# Varying an antibody against a GTA-gp10 family protein

A long, charged arginine stands out among small neighbours on one helix of the target, a GTA-gp10 family protein from Dethiosulfovibrionaceae. The site around it mixes nonpolar side chains with acids and lysines, and the binder is an antibody Fv.

Target sequence: MEIKLNGKEYAVRYPINSIRLLERQLGRSVFGIFKDIETGNVSFDLMVSVIWAGIIHSNHALTVEAVSQWLEAVHNIAEVFAGCAREFSEACTSRLGVSDKESEPEKN

Starting design: VH: EVQLVESGGGLVQPGGSLRLSCAASGLKFRYFATSWVRQAPGKGLEWVSVFYDEDNINNADSVKGRFTISRDNSKNTLYLQMNSLRAEDTAVYYCARHRGLFRSDVWGQGTTVTVSS VL: DIQMTQSPSSLSASVGDRVTITCRASQSSYTAVNWYQQKPGKAPKLLIYATSYLGSGVPSRFSGSGSGTDFTLTISSLQPEDFAIYYCQEYNFFNATITFGPGTKVDIK

Predicted complex (target, then binder):
């Protein structure tokens, strides 16, 4: 899926390196971050950091501060975050062995 | 495939107790918020209780002090201990898994609790 | 608990009709709405979450929109399997509370 920030469209993805950068940004393990998203314990710092981590794969020079500034122009930050949170949750469940998609008939 | 299966419903007198269970397959409860949601005959959905983790449990006001939610992650099973049951607790009780933003994307088929004399 | 409202409480429609159901949430700004379908004797099924995102495996004829306190579920071309009760559910992004609307029944005409 894509989100639009600062006039540009970004594909939202969470490869392992983006998850690692997210952990360093928040000073917390991915399990703790995942649990907070899944249980609705979202702070602004967590929200901005998850959005940032979702797009950093396309430009590793992006900063949390820049993303924070760009979000000031967004009419509904909650919708932008919801999209990122969905992609993050899917990435975590598949990579951490918590996925419920093993029953699909795809080749993996 | 993903399934939630509730059990433990039945007929009970007012003031009685029941313990509901919800066993999961194809997913691990450990990583998710999980809830009980009930539906009285001919009525809408009512949230009852949610288990986040041992330090974060929330109950609807209508059941506080009477119902206790718990979860055994090693057995992949969610429980609802219902005490001091009343006629208004008569409902189908559903188990649900939440996947972020409180979207309940997996539901059981429900277990029926009937509280009557 | 805070009550949501849904309108209409029931409607009758034919296969192929465009159906619109509205939901009024209890508060604005940080609220998003999830939508569920429930058929008689069955558990609810997630259709729409966070106002406008389709649940897994949900047909594209379902769509959601809204902001503030007013939210809409739309079925662009009603199918035989869509006759059910539809519930909205309020979710506040920074609040762990869960509230369901009273439901809207969609019947065959």
């Amino acid at each position: 899926m894509e989100i639009k920030l600062n006039g540009k469209e970004y594909a939202v993805r969470y490869p392992i390196n983006s998850i690692r950068l997210l952990e360093r940004q928040l000073g917390r393990s991915v399990f703790g971050i995942f649990k907070d998203i899944e249980t609705g314990n979202v702070s602004f710092d967590l929200m901005v950091s998850v959005i940032w981590a979702g797009i950093i794969h396309s430009n590793h020079a992006l900063t949390v501060e820049a993303v924070s500034q760009w979000l000031e122009a967004v009419h509904n930050i909650a919708e932008v975050f919801a999209g990122c949170a969905r992609e993050f949750s899917e990435a975590c469940t598949s990579r951490l062995g918590v996925s419920d998609k093993e029953s699909e008939p795809e080749k993996n | 495939e993903v399934q939630l299966v509730e059990s433990g419903g039945g007929l009970v007198q007012p003031g009685g107790s029941l313990r509901l269970s919800c066993a999961a397959s194809g997913l691990k409860f450990r990583y998710f918020a999980t809830s009980w949601v009930r539906q009285a005959p001919g009525k809408g959905l009512e949230w009852v209780s949610v288990f986040y983790d041992e330090d974060n449990i929330n109950n609807a006001d209508s059941v506080k002090g009477r119902f206790t939610i718990s979860r055994d992650n090693s057995k992949n099973t969610l429980y609802l201990q219902m005490n001091s049951l009343r006629a208004e607790d008569t409902a189908v009780y559903y188990c649900a898994r939440h996947r972020g933003l409180f979207r309940s994307d997996v539901w059981g088929q429900g277990t029926t609790v009937t509280v009557s004399s | 608990d805070i009550q949501m409202t849904q309108s209409p409480s029931s409607l009758s429609a034919s296969v192929g009709d465009r159906v619109t159901i509205t939901c009024r949430a209890s508060q604005s700004s940080y609220t998003a709405v999830n939508w569920y379908q429930q058929k008689p004797g069955k558990a609810p099924k997630l259709l729409i979450y966070a106002t406008s995102y389709l649940g897994s495996g949900v047909p594209s004829r379902f769509s959601g929109s809204g902001s503030g306190t007013d939210f809409t579920l739309t079925i662009s071309s009603l199918q035989p399997e869509d006759f059910a009760i539809y519930y909205c559910q309020e979710y506040n992004f920074f609040n762990a509370t869960i509230t369901f609307g009273p439901g809207t029944k969609v019947d065959i005409k």

All structures here are computer models, and all effects on binding are predicted from them rather than measured. H: and L: mark the antibody's heavy and light chains, each numbered sequentially, and target residues have no prefix. Each variant is made from, and compared with, the parent: the best design so far.

## H:L27Y+H:R99K

H:L27 in CDR-H1 grazes D100, while H:R99 in CDR-H3 forms salt bridges with E90 and D100. Predicted affinity falls sharply, and the antibody cannot be placed reliably. Lysine keeps the charge, so arginine's reach may matter, though the new tyrosine could also be responsible.

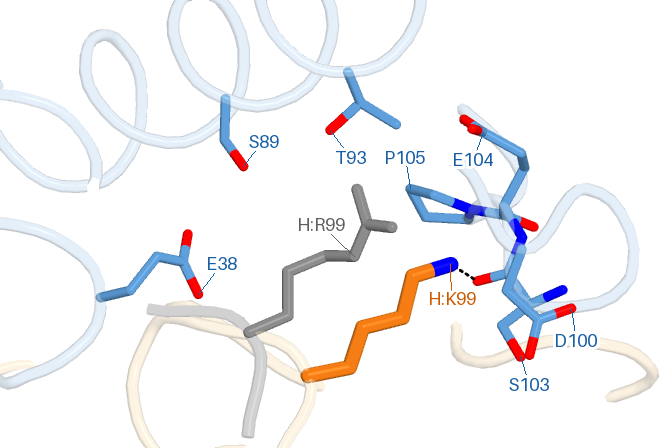
H:R99K near E38, S89, T93 and D100, with the old side chain gray, the new one orange and target residues blue. The close-ups each come from a single predicted structure, whose polar contacts are dashed; some don't hold up in repeat predictions, and the text doesn't count them.

## H:R99Y+L:Y49Q

This variant replaces the salt-bridging H:R99 and framework residue L:Y49, which lies against R86 and hydrogen-bonds to it. The modelled interaction gets much weaker, with no dependable structure. Losing either the charge or the ring against R86 could explain it.

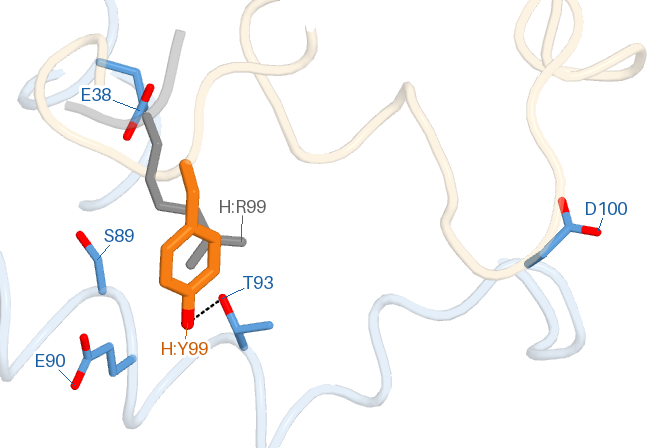
H:R99Y with E38, S89, E90, T93 and D100.

## L:F94Q

L:F94 in CDR-L3 rests on V42 and S43. Glutamine here is predicted to impair binding severely. The pose becomes uncertain, but a flexible amide is probably a poor substitute for a nonpolar ring.

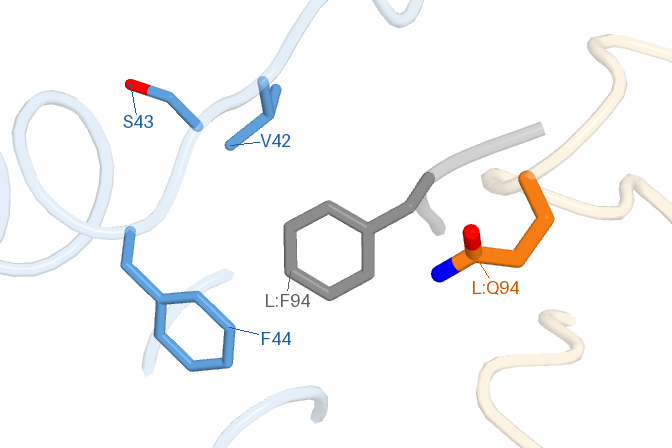
L:F94Q overlaid on the parent's pose, beside V42, S43 and F44.

## L:F93I

The neighbouring L:F93 touches V42 and F81. With isoleucine, predicted affinity rises greatly, and this variant becomes the parent.

L:I93 sits against M47, A78 and F81, and the antibody shifts. H:R99 gains a salt bridge to E38, H:L101 reaches F81, and L:S29 forms a backbone hydrogen bond with I77. The smaller, branched side chain seems to fit this nonpolar patch better, letting other loops settle.

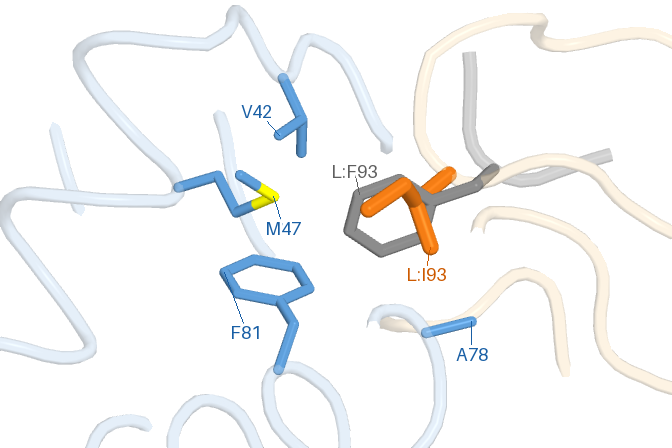
L:F93I among V42, M47, A78 and F81.

## L:T51I+L:F94Y

L:T51 in CDR-L2 has no steady partner, whereas L:F94 now covers V42, S43, F44 and M47. Predicted affinity decreases. L:I51 reaches E79 and L:Y94 keeps the same neighbours, but L:Y53 loses a hydrogen bond to the G83 backbone. A hydroxyl in nonpolar surroundings may be costly, although this pair cannot establish that.

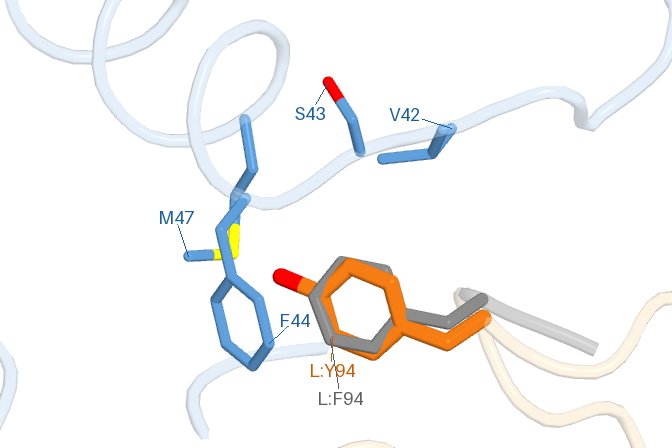
L:F94Y against V42, S43, F44 and M47.

## H:R99L

In the parent, H:R99 pairs with E38. Leucine is predicted to be very harmful. No trustworthy pose emerges, plausibly because a short, neutral side chain cannot replace the salt bridge.

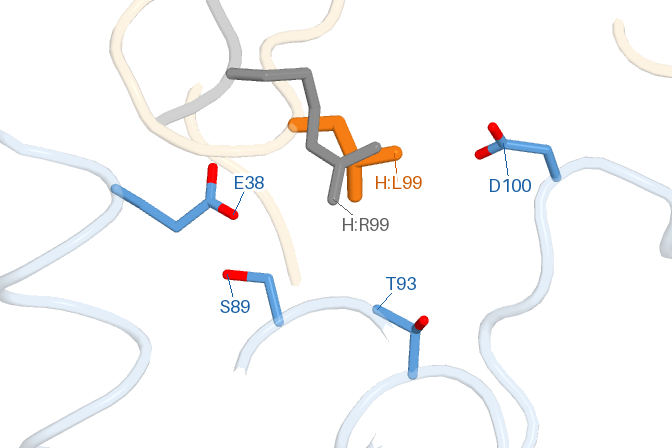
H:R99L near E38, S89, T93 and D100.

## H:L27N+L:Y53Q

H:L27 shares a backbone hydrogen bond with D100. L:Y53 in CDR-L2 touches M1, A82 and G83, and hydrogen-bonds to the G83 backbone. Predicted affinity falls steeply, leaving the geometry unresolved. Both mutations trade nonpolar surface for an amide, and either may be the cause.

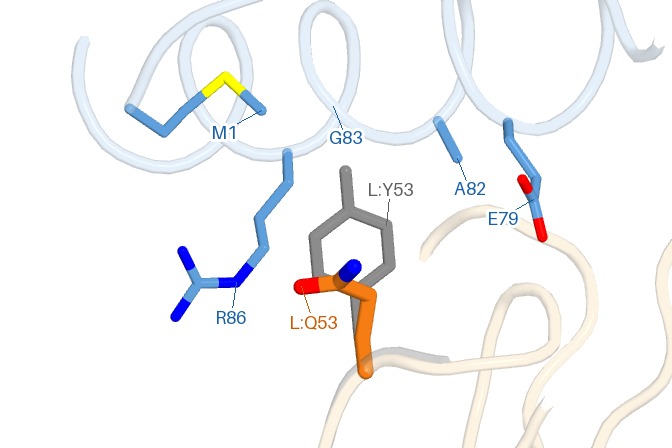
L:Y53Q overlaid on the parent's pose, with M1, E79, A82, G83 and R86.

## L:F94W

Tryptophan enlarges the ring that covers V42, S43, F44 and M47. The modelled interaction gets far weaker, and no convincing pose remains. The double ring may be too bulky for this patch.

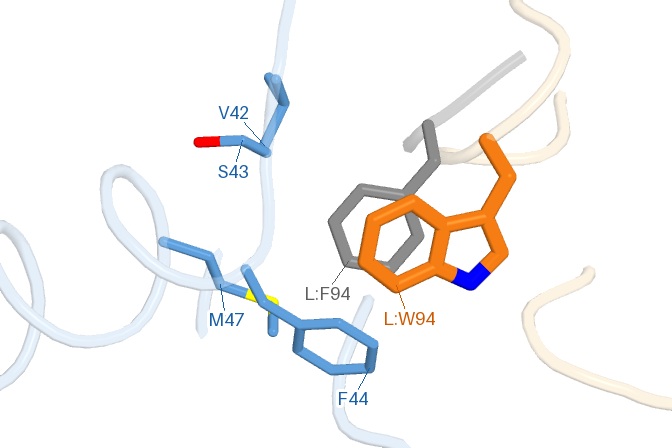
L:F94W beside V42, S43, F44 and M47.

## H:G26N+L:F94W

The same replacement on the V42 patch accompanies a mutation of H:G26, a CDR-H1 residue skimming D100, K101 and E102. Predicted affinity again decreases greatly, without a reliable structure. Tryptophan alone has that effect, so the asparagine's contribution is unknown.

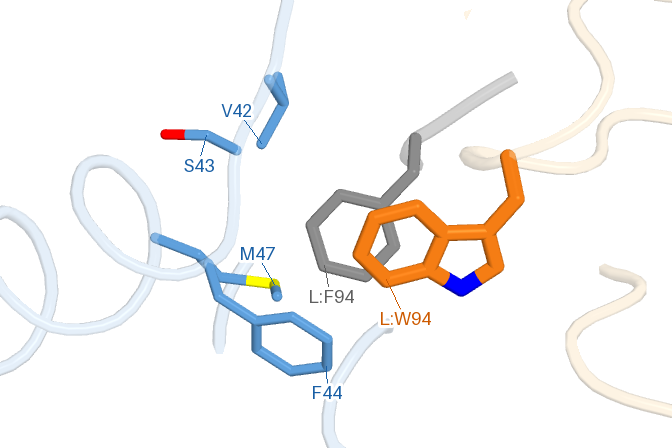
L:F94W in the paired variant, with V42, S43, F44 and M47.

## H:A33S+H:L101I

H:A33 in CDR-H1 brushes E38 and T39, and H:L101 in CDR-H3 lies on F81 and A82. The pair is predicted to be harmless but no improvement, so the parent stays. H:S33 hydrogen-bonds to the E38 backbone, while H:I101 gives up leucine's packing and only grazes I37. Gain and loss may cancel.

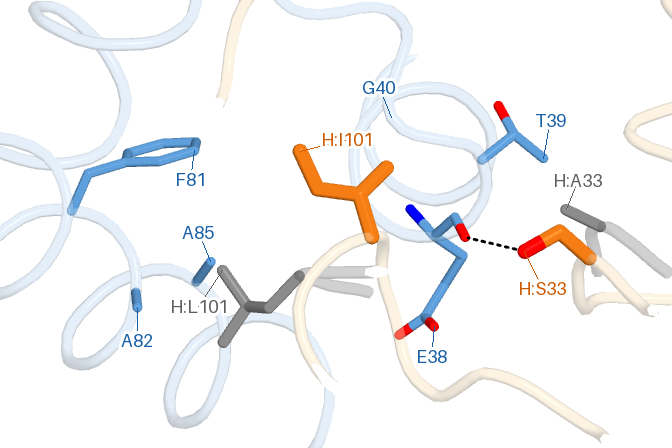
H:A33S+H:L101I with E38, T39, F81 and A82.

## H:Y31L+H:Y52N

H:Y31 in CDR-H1 contacts F31 and V98, and H:Y52 in CDR-H2 leans on T39. Replacing both is predicted to improve binding, and the pair is carried forward.

H:L31 keeps V98 and exchanges F31 for F34, while H:N52 hardly reaches T39. Smaller side chains may sit more comfortably along this helix, though neither mutation is tested alone. The bond from L:Y53 to G83 disappears, suggesting it is dispensable.

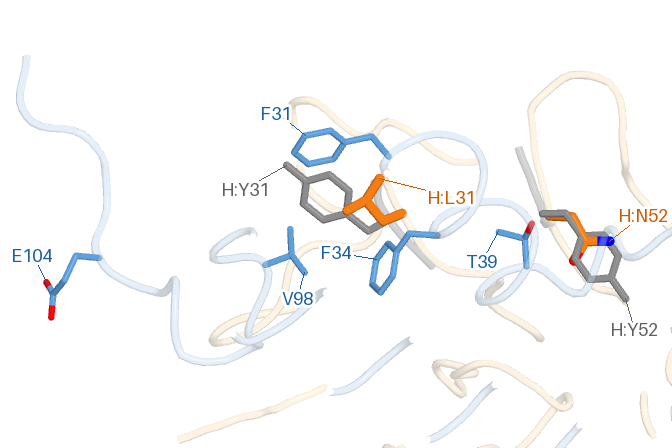
H:Y31L+H:Y52N near F31, F34, T39 and V98.

## H:F32Y+H:R99L

H:F32 in CDR-H1 presses against E38, while H:R99 pairs with that glutamate and hydrogen-bonds to S89. Predicted affinity falls. H:Y32 gains a hydrogen bond to D100, but H:L99 scarcely meets E38, and H:L31 leaves F34. The missing salt bridge is the likeliest cause, given the result for H:R99L alone.

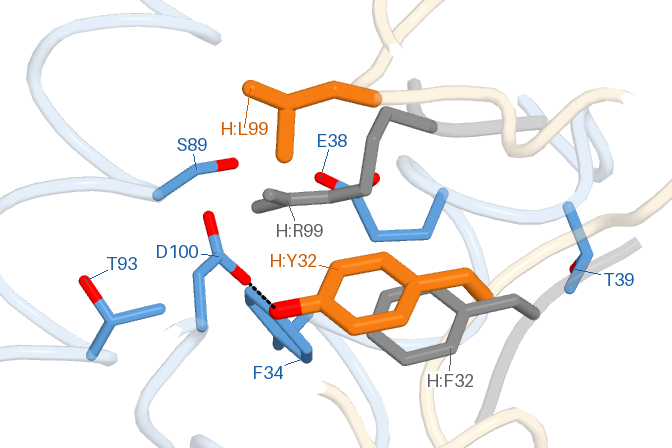
H:F32Y+H:R99L with F34, E38, S89 and D100.

## H:A33S+L:A32L

Both alanines make only glancing contact: H:A33 with E38 and T39, and L:A32 in CDR-L1 with A78. The modelled interaction gets stronger, making this the new parent.

H:S33 rests on T39, L:L32 covers A78 and E79, and H:F32 gains F34, although L:Y53 leaves A82 and G83. Leucine plausibly fills space that alanine leaves empty, but the serine may contribute too.

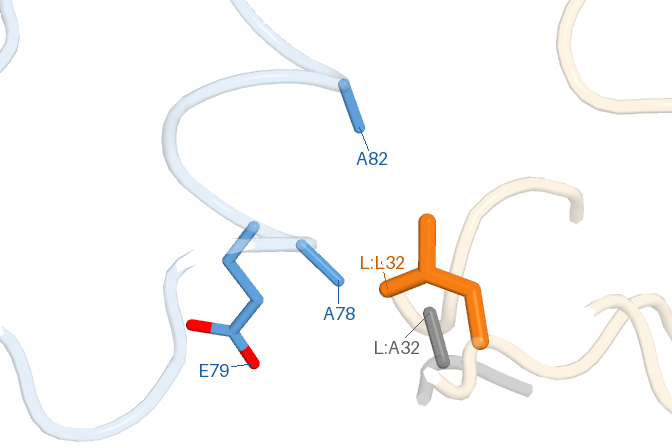
L:A32L beside A78, E79 and A82.

## L:F94Y

This mutation adds just a hydroxyl to the ring on V42, S43, F44 and M47. It is predicted to be harmful. Of those partners, tyrosine keeps only F44, and the distant H:R99 loses hydrogen bonds to S89 and T93. The patch appears to favor an entirely nonpolar ring.

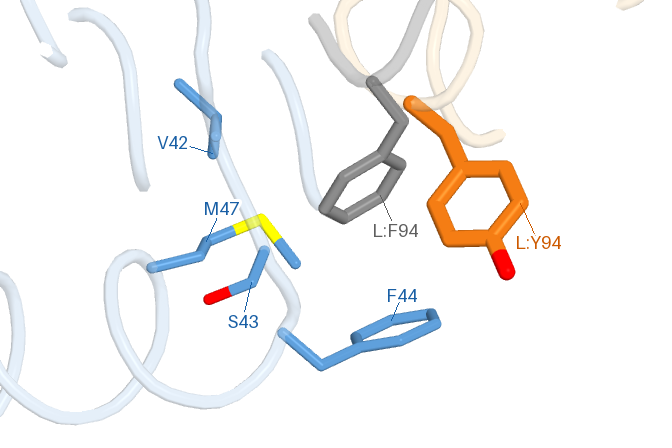
L:F94Y as a single mutation, with V42, S43, F44 and M47.

## H:N52F+L:I93V

H:N52 now lies against T39, and L:I93 against A78 and F81. Predicted affinity decreases. H:F52 spreads over F34, K35, E38 and T39, and valine keeps isoleucine's partners, but the pose shifts and H:F32 leaves F34 and E38. The new ring may displace useful packing, or valine may fill its space less well.

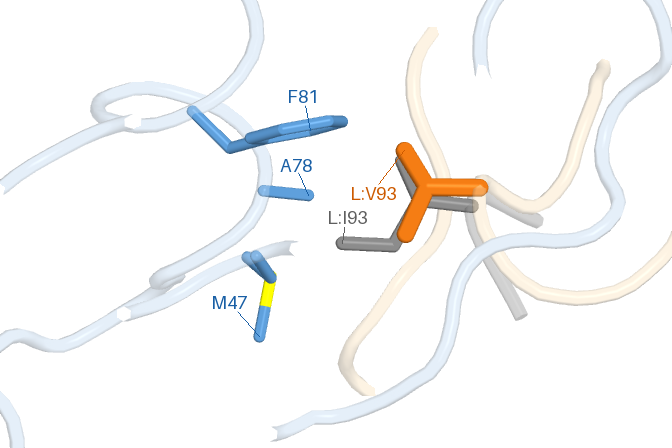
L:I93V among M47, A78 and F81.

## H:F32R+L:F94Y

H:F32 contacts F34, E38 and V98, while L:F94 occupies its patch around V42. Together the mutations are predicted to impair binding. H:R32 forms a salt bridge with E38 as H:R99 loses its own, hinting that the arginines compete. L:Y94 again holds only F44 and could explain the decline by itself.

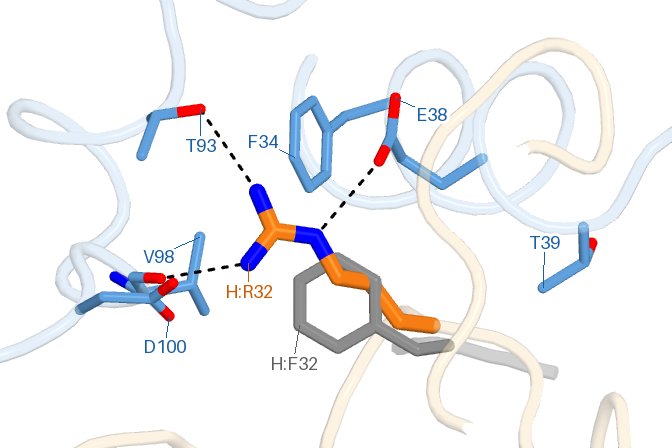
H:F32R near F34, E38, T93 and V98.

## L:L32M

L:L32 sits on A78 and E79. With methionine, predicted affinity is essentially unchanged, and the parent is kept. L:M32 retains both partners and adds A82, so either nonpolar side chain seems to fill the space adequately.

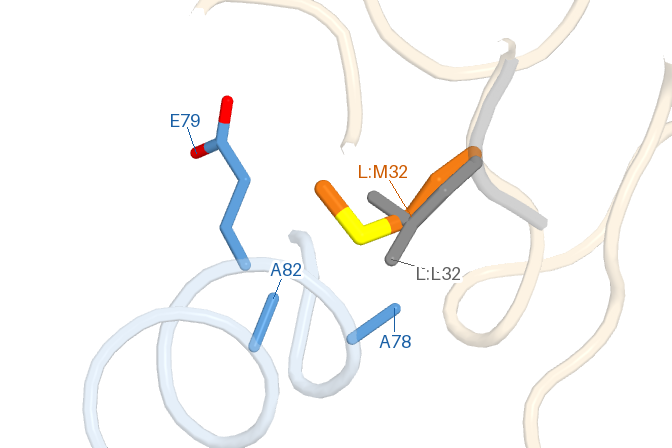
L:L32M against A78, E79 and A82.

## H:F32H+L:Y49D

H:F32 touches F34, E38 and V98, and L:Y49 holds R86 through packing and a hydrogen bond. The modelled interaction gets weaker. H:H32 hydrogen-bonds to E38 but loses V98, and L:D49 forms a salt bridge with R86, which now also lies near the like-charged H:R103. The new polar bonds may not repay the cost of shedding water and losing nonpolar surface.

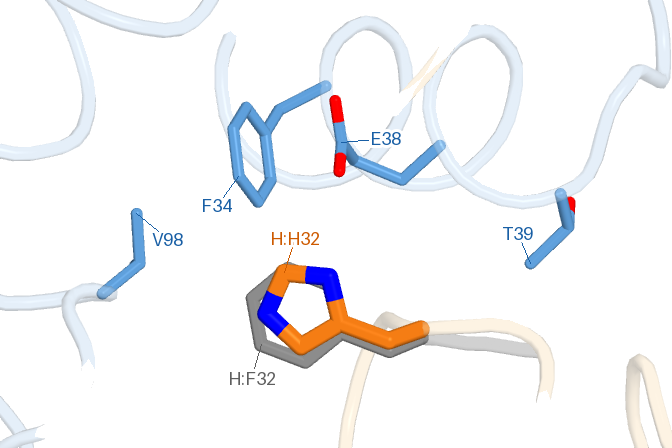
H:F32H with F34, E38, T39 and V98.

## The resulting design

The best design carries H:Y31L+H:A33S+H:Y52N+L:A32L+L:F93I. Its predicted affinity is far above that of the starting design, and its interface is modelled with confidence.

Final sequence: VH: EVQLVESGGGLVQPGGSLRLSCAASGLKFRLFSTSWVRQAPGKGLEWVSVFNDEDNINNADSVKGRFTISRDNSKNTLYLQMNSLRAEDTAVYYCARHRGLFRSDVWGQGTTVTVSS VL: DIQMTQSPSSLSASVGDRVTITCRASQSSYTLVNWYQQKPGKAPKLLIYATSYLGSGVPSRFSGSGSGTDFTLTISSLQPEDFAIYYCQEYNIFNATITFGPGTKVDIK

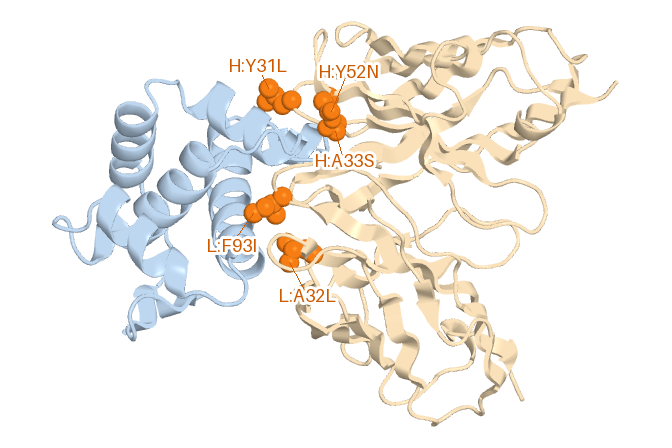
The whole final complex, with the target pale blue, the binder pale orange and side chains that differ from the start as orange spheres.

## What this target wants from a binder

On the light chain, the predictions favor nonpolar side chains of closely matched size. Isoleucine at L:93, against A78 and F81, gives the clearest gain. Phenylalanine at L:94 suits V42, S43, F44 and M47 better than glutamine, tyrosine or tryptophan. Leucine or methionine serves at L:32. The tyrosines at L:49 and L:53, beside R86, seem worth keeping, though the evidence comes only from paired mutations.

On the heavy chain, the predictions favor arginine at H:99, which engages E38, S89 and T93. Salt bridges from H:D53 to K35 and from H:R97 to D100 accompany it but are untested. Paired mutations support leucine at H:31 and phenylalanine at H:32 against F34, with small polar residues at H:33 and H:52 beside T39.

The models argue against replacing H:R99, making L:F94 larger or more polar, and trading well-packed rings for extra polar bonds. Several variants gain contacts while predicted affinity falls, so each new contact should be weighed against what it displaces.